# Refining a nanobody against a LysM protein

A leucine, bracketed at a short distance by two aspartates, marks one loop of the target, a LysM peptidoglycan-binding domain-containing protein from Nocardiaceae. This loop and nearby helices offer a mix of greasy and acidic surfaces.

Target sequence, possibly only part of the protein: MSKKYKVVSGDTLSGLANRFYGDGSLFMVIAIPNDILNPDFIRVGQVLLIPGLSQKYRVTVGDTLSSVAEQFYGDCSMDALIAAANHLSVNDDLSFGQVLRIPDL

Starting nanobody: QVQLQESGGGLVQAGGSLRLSCAASGRTLSSYSVGWFRQAPGTEREFVAAITWRRGTTYYADSVKGRFTISIDKAKNTVYLQMNSLKPEDTAVYYCAAKLIGQREGYAAYWGQGTQVTVSS

A model of the two together, with the target as the first chain:
Amino acid sequence: MSKKYKVVSGDTLSGLANRFYGDGSLFMVIAIPNDILNPDFIRVGQVLLIPGLSQKYRVTVGDTLSSVAEQFYGDCSMDALIAAANHLSVNDDLSFGQVLRIPDL
Amino acid sequence: QVQLQESGGGLVQAGGSLRLSCAASGRTLSSYSVGWFRQAPGTEREFVAAITWRRGTTYYADSVKGRFTISIDKAKNTVYLQMNSLKPEDTAVYYCAAKLIGQREGYAAYWGQGTQVTVSS
Repeated sequence: MSKKYKVVSGDTLSGLANRFYGDGSLFMVIAIPNDILNPDFIRVGQVLLIPGLSQKYRVTVGDTLSSVAEQFYGDCSMDALIAAANHLSVNDDLSFGQVLRIPDL
Repeated sequence: QVQLQESGGGLVQAGGSLRLSCAASGRTLSSYSVGWFRQAPGTEREFVAAITWRRGTTYYADSVKGRFTISIDKAKNTVYLQMNSLKPEDTAVYYCAAKLIGQREGYAAYWGQGTQVTVSS
């Protein structure tokens, strides 16, 4: 379940990722759905959508990041969001049985 | 795999206008921004402008605000840079680039081959 968060002084995307996900390296999971081109630039008062990360999906035969993105978002190019949530590159192959975190928007 | 092809560069007198085009192919770009960087001889490549594909959020370098406008035609998979009030200091090779939204500078991105813009005084 996603949440809205209003940026306050001192916030960074990495700090918010660390706060909400326990992992500051997941800042792109916040940046992508909020159209934040430069992750070092957010403004006080900006409202961010913070995706939930509790949803999981087990990879089956024939799955790709693109096909899973199409399944969950109706948009195969959202594969980059899934990749970010799982420390993958968009070009990575998936292994049968691999468990993916699926950002819940 | 994204392929980017620039067009529209050339020679123009100061005060004139050019429109650059960047045609994208290969995959859909909803999580990407597409934009322009430029590089003059002996300088580092500098950011000019970018637009996010899905929502159309725009970004501009201070040096071009008010003079350059970036836009997108999703049906043609093409990003445009309208350059008005050109100055000699705008002379550079202009590169189209697509990068993942939120990715830091210096990370892998897709780049075009560049188009020369020369502004004469």

Every structure and binding effect here is computed, and none is measured. Numbering runs sequentially along each chain, without an antibody scheme. Each design makes swaps in the template, the best nanobody so far, and is compared with it.

## Design 1: p.Ser31Trp, p.Thr52Ser, p.Arg55Gly

These swaps score above the starting nanobody, and the result becomes the template. In CDR1, Ser31 only grazes the target, whereas Trp31 lies against target Ile32, Ser77 and Met78 and hydrogen-bonds to Ser77. In CDR2, Ser52 keeps the threonine's hydrogen bond to target Asp35 and rests on Leu37, while Gly55 gives up the arginine's bond to the target Pro33 backbone.

The large indole plausibly fills unused space, outweighing hydrogen bonds lost by binder Thr28 and Ser30, but the three swaps share the credit.

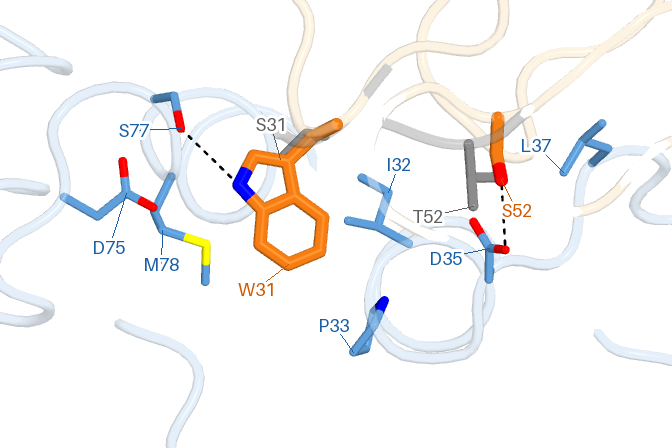
Swaps p.Ser31Trp and p.Thr52Ser near target Ile32, Asp35, Leu37, Ser77 and Met78, with old side chains gray, new ones orange and target residues blue. These views use one predicted model apiece and draw its polar contacts as dashes; the text counts only contacts that most of the models share.

## Design 2: p.Gly102Tyr, p.Arg104Val

This CDR3 pair scores far below the template, with no reliable pose. Gly102 normally pairs its backbone with that of target Ile36, and Arg104 covers target Pro39 and forms a salt bridge with Asp40. A tyrosine may crowd the close backbone approach, and valine cannot supply the charge.

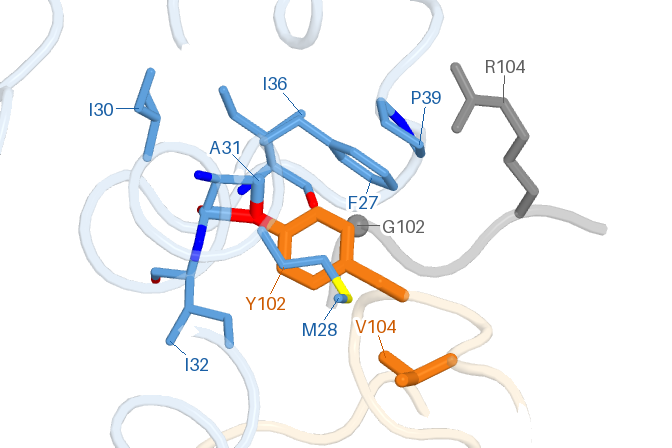
Swaps p.Gly102Tyr and p.Arg104Val near target Phe27, Met28, Ile36 and Pro39.

## Design 3: p.Ile51Met, p.Gly102Phe

The combination is expected to hurt binding badly, and the model cannot place it with confidence. Ile51 in CDR2 hardly reaches target Leu37, so suspicion falls on the second aromatic ring tried at binder position 102. Glycine's lack of a side chain may be what lets it approach target Ile36.

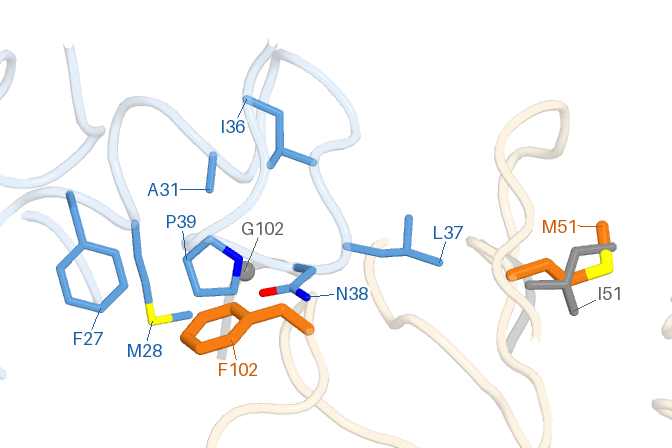
Swaps p.Gly102Phe and p.Ile51Met, overlaid on the earlier pose, near target Phe27, Ile36 and Leu37.

## Design 4: p.Gly55Arg, p.Arg104Thr

This design scores below the template. Arg55 recovers its hydrogen bond to the target Pro33 backbone and leans on Asp35. Thr104, however, loses the salt bridge to target Asp40 and only brushes Pro39, and binder Lys99 lets go of the target Leu37 backbone. The restored arginine apparently does not make up for these losses.

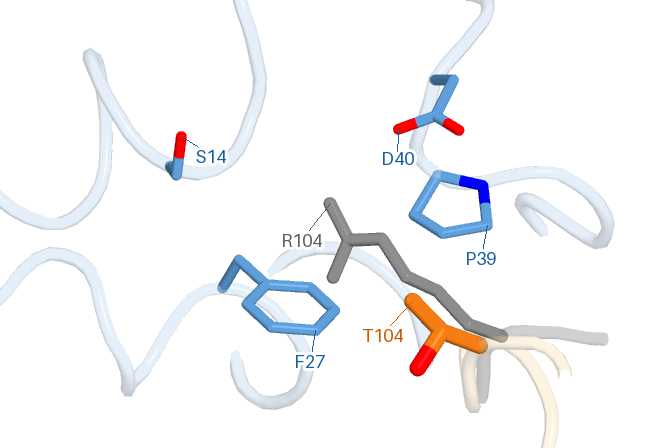
Swap p.Arg104Thr near target Phe27, Pro39 and Asp40.

## Design 5: p.Trp31Ile, p.Lys99Asp

Predicted binding falls far below the template's, and no dependable pose emerges. Isoleucine has neither the broad face nor the hydrogen-bond donor that Trp31 offers around target Ser77. In CDR3, aspartate cannot donate Lys99's bond to the target Leu37 backbone, and it brings negative charge toward an acidic loop. Either could be responsible.

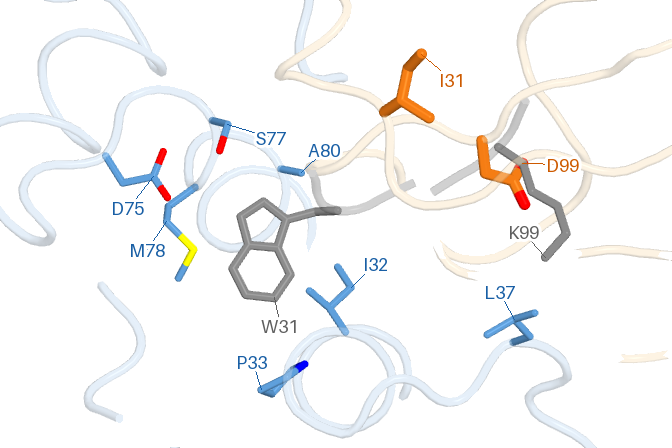
Swaps p.Trp31Ile and p.Lys99Asp, overlaid on the earlier pose, near target Ile32, Leu37, Ser77 and Met78.

## Design 6: p.Ser30Thr, p.Leu100Gly

Together these swaps are expected to help, and both enter the template. Where Ser30 skims target Ser77, Thr30 binds it through a backbone hydrogen bond. Gly100 largely abandons the leucine's packing on target Met28 and Ala80.

Binder Trp31 now hydrogen-bonds to target Asp75 and switches to its own backbone for the bond to Ser77. Binder Arg27 settles on target Cys76, while Lys99 loses its bond to the target loop. Removing CDR3 bulk may let CDR1 seat better, though neither swap is tested alone.

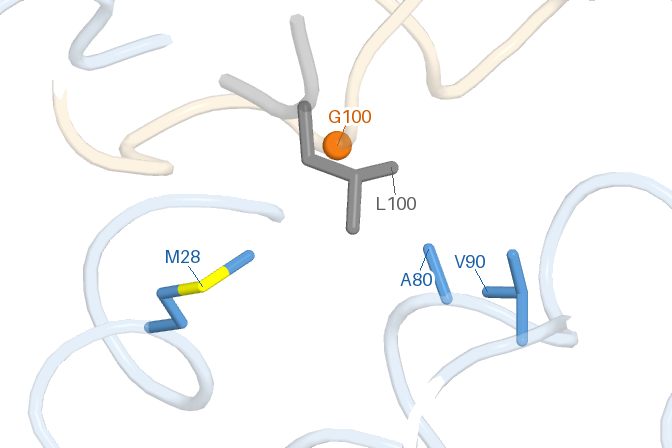
Swap p.Leu100Gly near target Met28, Ala80 and Val90.

## Design 7: p.Ile101Val, p.Ala109Tyr

The pair scores above the template and is carried forward. Val101 keeps the isoleucine's packing on target Ile32, Asp35 and Ile36 but drops Leu37. Later in CDR3, Tyr109 trades the alanine's backbone hydrogen bond to target Asn91 for packing on Val90, a natural partner for a ring.

Binder Arg27 and Arg54 gain bonds to the backbones of target Cys76 and Pro33, respectively, while Trp31 leaves target Ile32. The benefit may therefore be spread across the interface.

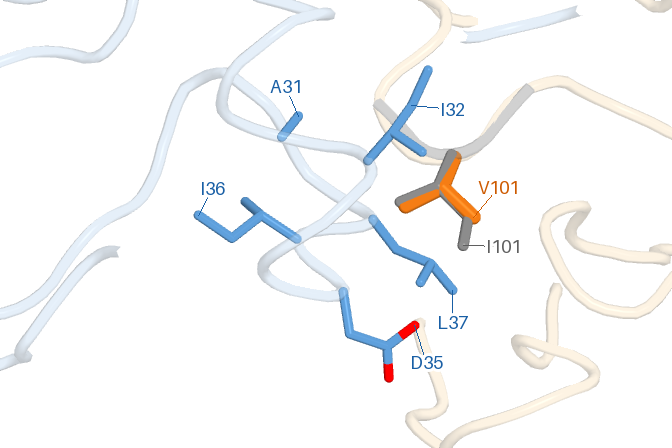
Swap p.Ile101Val near target Ile32, Asp35, Ile36 and Leu37.

## Design 8: p.Arg27Leu, p.Ser52Ala, p.Arg104Met

These swaps score far below the template, leaving the pose uncertain. Arg27 normally bonds to target Ser66 and the Cys76 backbone and forms a salt bridge with Asp79. Ser52 bonds to target Asp35, and Arg104 pairs with target Asp40 while lying on Phe27. Nonpolar replacements cannot make these polar links, which probably explains the drop.

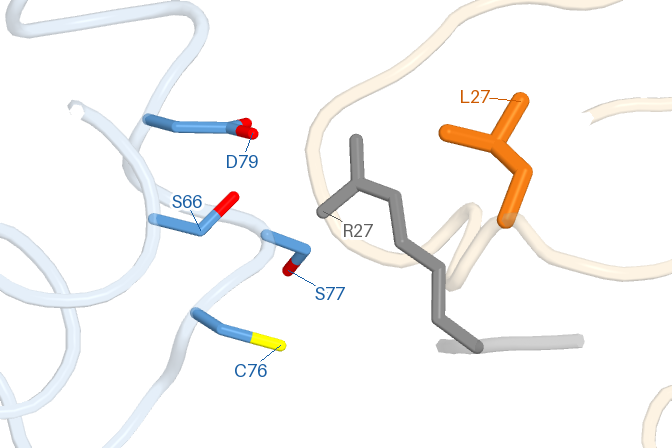
Swap p.Arg27Leu near target Ser66, Cys76, Ser77 and Asp79.

## Design 9: p.Ile51Val, p.Val101Tyr

A large loss is predicted, with no trustworthy pose. Ile51 is marginal to the interface, but Val101 nestles among target Ile32, Asp35 and Ile36. A spot that accepts isoleucine and valine may be too tight for tyrosine.

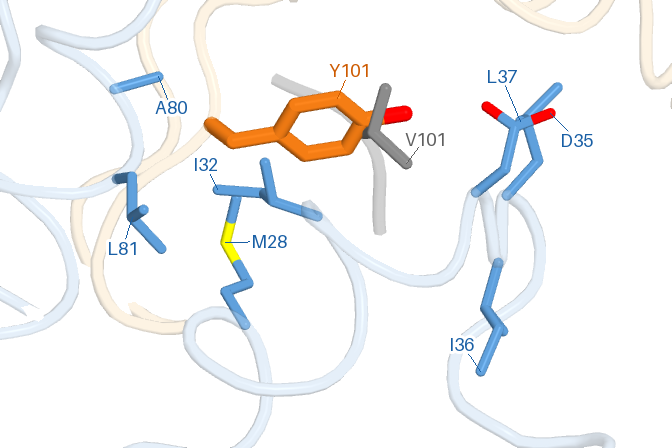
Swap p.Val101Tyr, overlaid on the earlier pose, near target Met28, Ile32, Asp35 and Ile36.

## Design 10: p.Tyr32Ser, p.Thr58Leu, p.Val101Thr

The trio scores far below the template and finds no convincing pose. In CDR1, Tyr32 spans target Ser77, Asp79 and Ala80 and hydrogen-bonds to Asp79, a reach serine lacks. Thr101 matches valine's shape but would put a hydroxyl near the target's isoleucines. Thr58 in CDR2 scarcely meets target Leu37, making its swap a less likely cause.

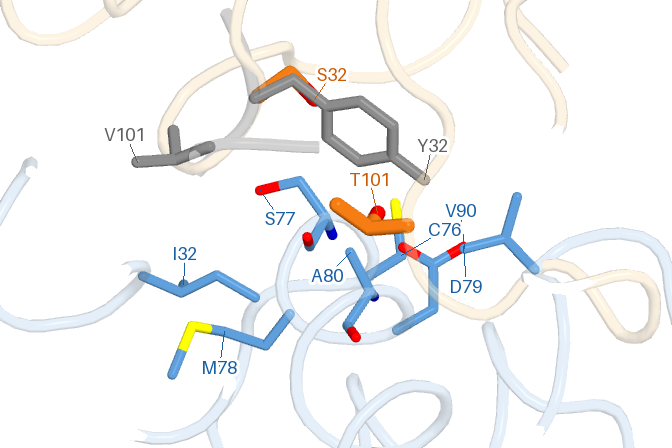
Swaps p.Val101Thr and p.Tyr32Ser, overlaid on the earlier pose, near target Ile32, Ser77, Asp79 and Ala80.

## Design 11: p.Thr28His, p.Ala50Val

This design scores about level with the template, which stays in place. Both original residues sit at the fringe. His28 now packs against target Cys76, and Val50 and Val101 against target Leu37. Binder Thr30 and Arg54 lose their hydrogen bonds, so gains and losses may cancel.

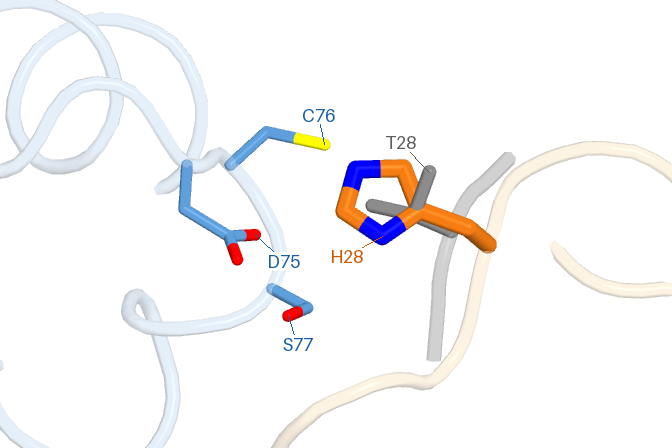
Swap p.Thr28His near target Asp75, Cys76 and Ser77.

## Design 12: p.Thr28Gln, p.Tyr32Asn

These CDR1 swaps are expected to hurt greatly, and the pose is unresolved. Thr28 makes little contact and has already been replaced without a net loss, which points toward Tyr32. Asparagine can hydrogen-bond, but like serine it lacks a ring to cover target Ser77, Asp79 and Ala80.

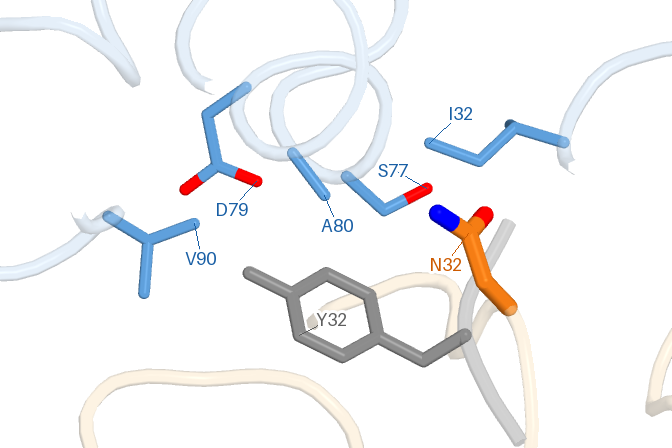
Swap p.Tyr32Asn, overlaid on the earlier pose, near target Ser77, Asp79 and Ala80.

## Design 13: p.Gly55Arg, p.Tyr109Phe

The result scores far below the template. Arg55 leans on target Asp35, which glycine only grazes, and Phe109 packs against target Val90 just as tyrosine does. The contacts do not explain the fall, and either the added arginine or the missing hydroxyl could matter.

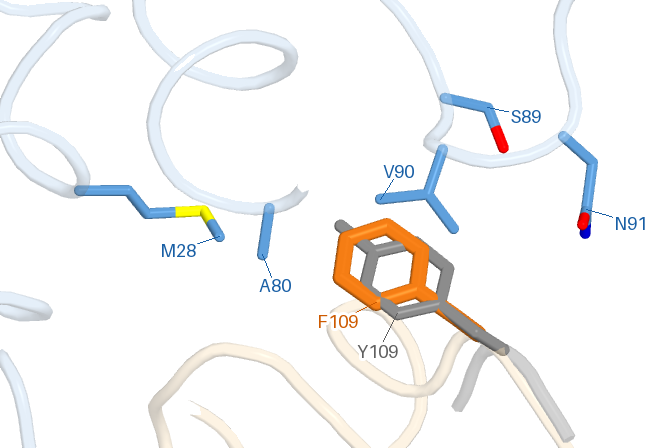
Swap p.Tyr109Phe near target Ser89, Val90 and Asn91.

## Design 14: p.Thr30Val, p.Trp31Ser, p.Arg54His

Expected to hurt severely, this combination yields no credible pose. Serine cannot match Trp31's cover of target Ser77 and Met78, and histidine may fall short of the target Pro33 backbone that Arg54 reaches. Thr30 bonds to target Ser77 through its backbone, which valine could in principle also do.

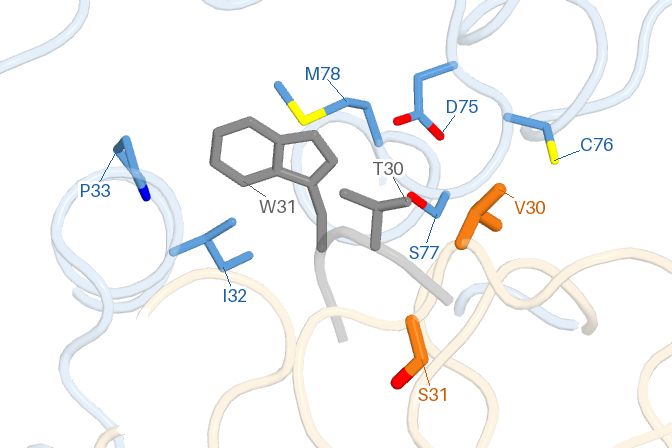
Swaps p.Trp31Ser and p.Thr30Val, overlaid on the earlier pose, near target Asp75, Ser77 and Met78.

## Design 15: p.Trp31Ser, p.Ser52Thr, p.Gln103Val

The design scores far below the template, again without a settled pose. Trp31's packing is removed, and CDR3's Gln103, which rests on target Met28, is shortened. Thr52 bonds to target Asp35 in the starting nanobody, so it seems the mildest swap. That nanobody also has Ser31, so any reliance on tryptophan may depend on the other swaps since adopted.

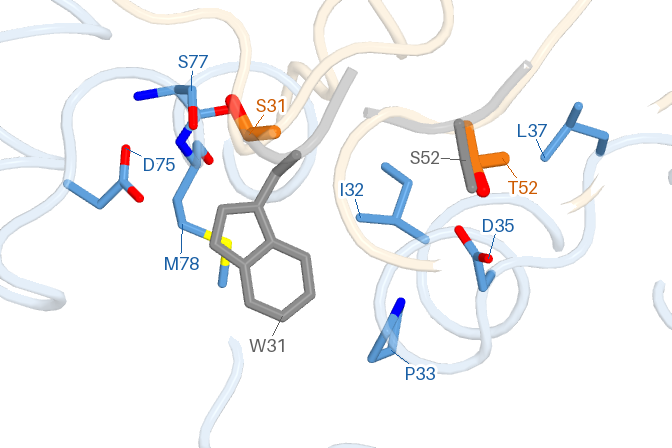
Swaps p.Trp31Ser and p.Ser52Thr, overlaid on the earlier pose, near target Asp35, Leu37, Ser77 and Met78.

## Design 16: p.Gln103Tyr, p.Tyr109Asp

This pair lands far below the template in score. Tyr103 packs on target Leu37, whereas glutamine packs on Met28. Asp109 still touches target Val90 and adds a backbone bond to Asn91. Meanwhile, binder Val101 slips off target Ile32 and Ile36, and Arg104 off target Phe27, suggesting that CDR3 is displaced from its hydrophobic footing.

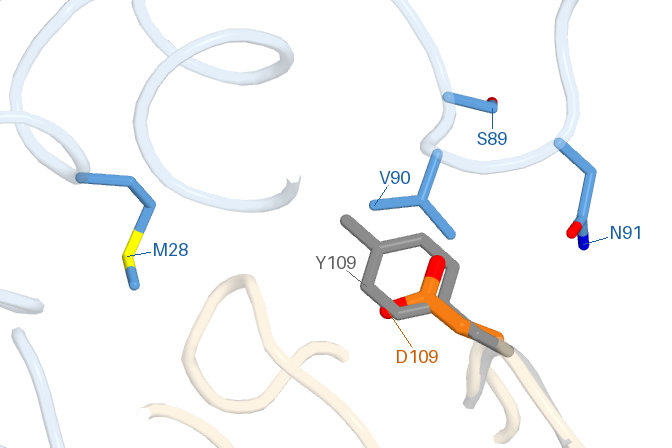
Swap p.Tyr109Asp near target Met28, Val90 and Asn91.

## The final template

Design 7 is the best overall, scoring far above the start with a confidently predicted interface. It carries p.Ser30Thr, p.Ser31Trp, p.Thr52Ser, p.Arg55Gly, p.Leu100Gly, p.Ile101Val and p.Ala109Tyr.

Final sequence: QVQLQESGGGLVQAGGSLRLSCAASGRTLTWYSVGWFRQAPGTEREFVAAISWRGGTTYYADSVKGRFTISIDKAKNTVYLQMNSLKPEDTAVYYCAAKGVGQREGYAYYWGQGTQVTVSS

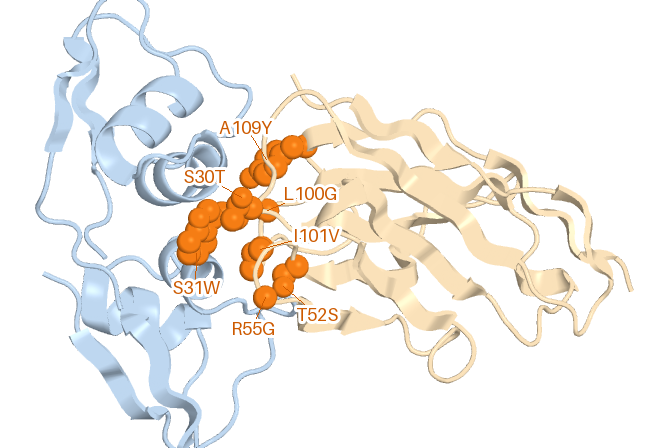
The final complex, with the target pale blue, the binder pale orange and side chains that differ from the start as orange spheres.

## What this target wants

Because every design combines swaps, preferences at single positions are inferences. Around target Asp75 to Ala80, the predictions favor a CDR1 with large aromatics, Trp31 and Tyr32, and with Arg27 pairing with target Asp79.

Along the target's Asp35 to Asp40 loop, they favor hydroxyls at binder positions 52 and 57 for Asp35, a compact aliphatic residue at 101, glycine at 102 for backbone pairing, and arginine at 104 for Asp40. At the edges, binder Arg54, Gln103 and Tyr109 meet target Pro33, Met28 and Val90, and the best design has glycine at binder positions 55 and 100.

The predictions argue against rings at binder positions 101 to 103, shrinking the CDR1 aromatics, removing the salt-bridging arginines, and adding aspartate at 99 or 109.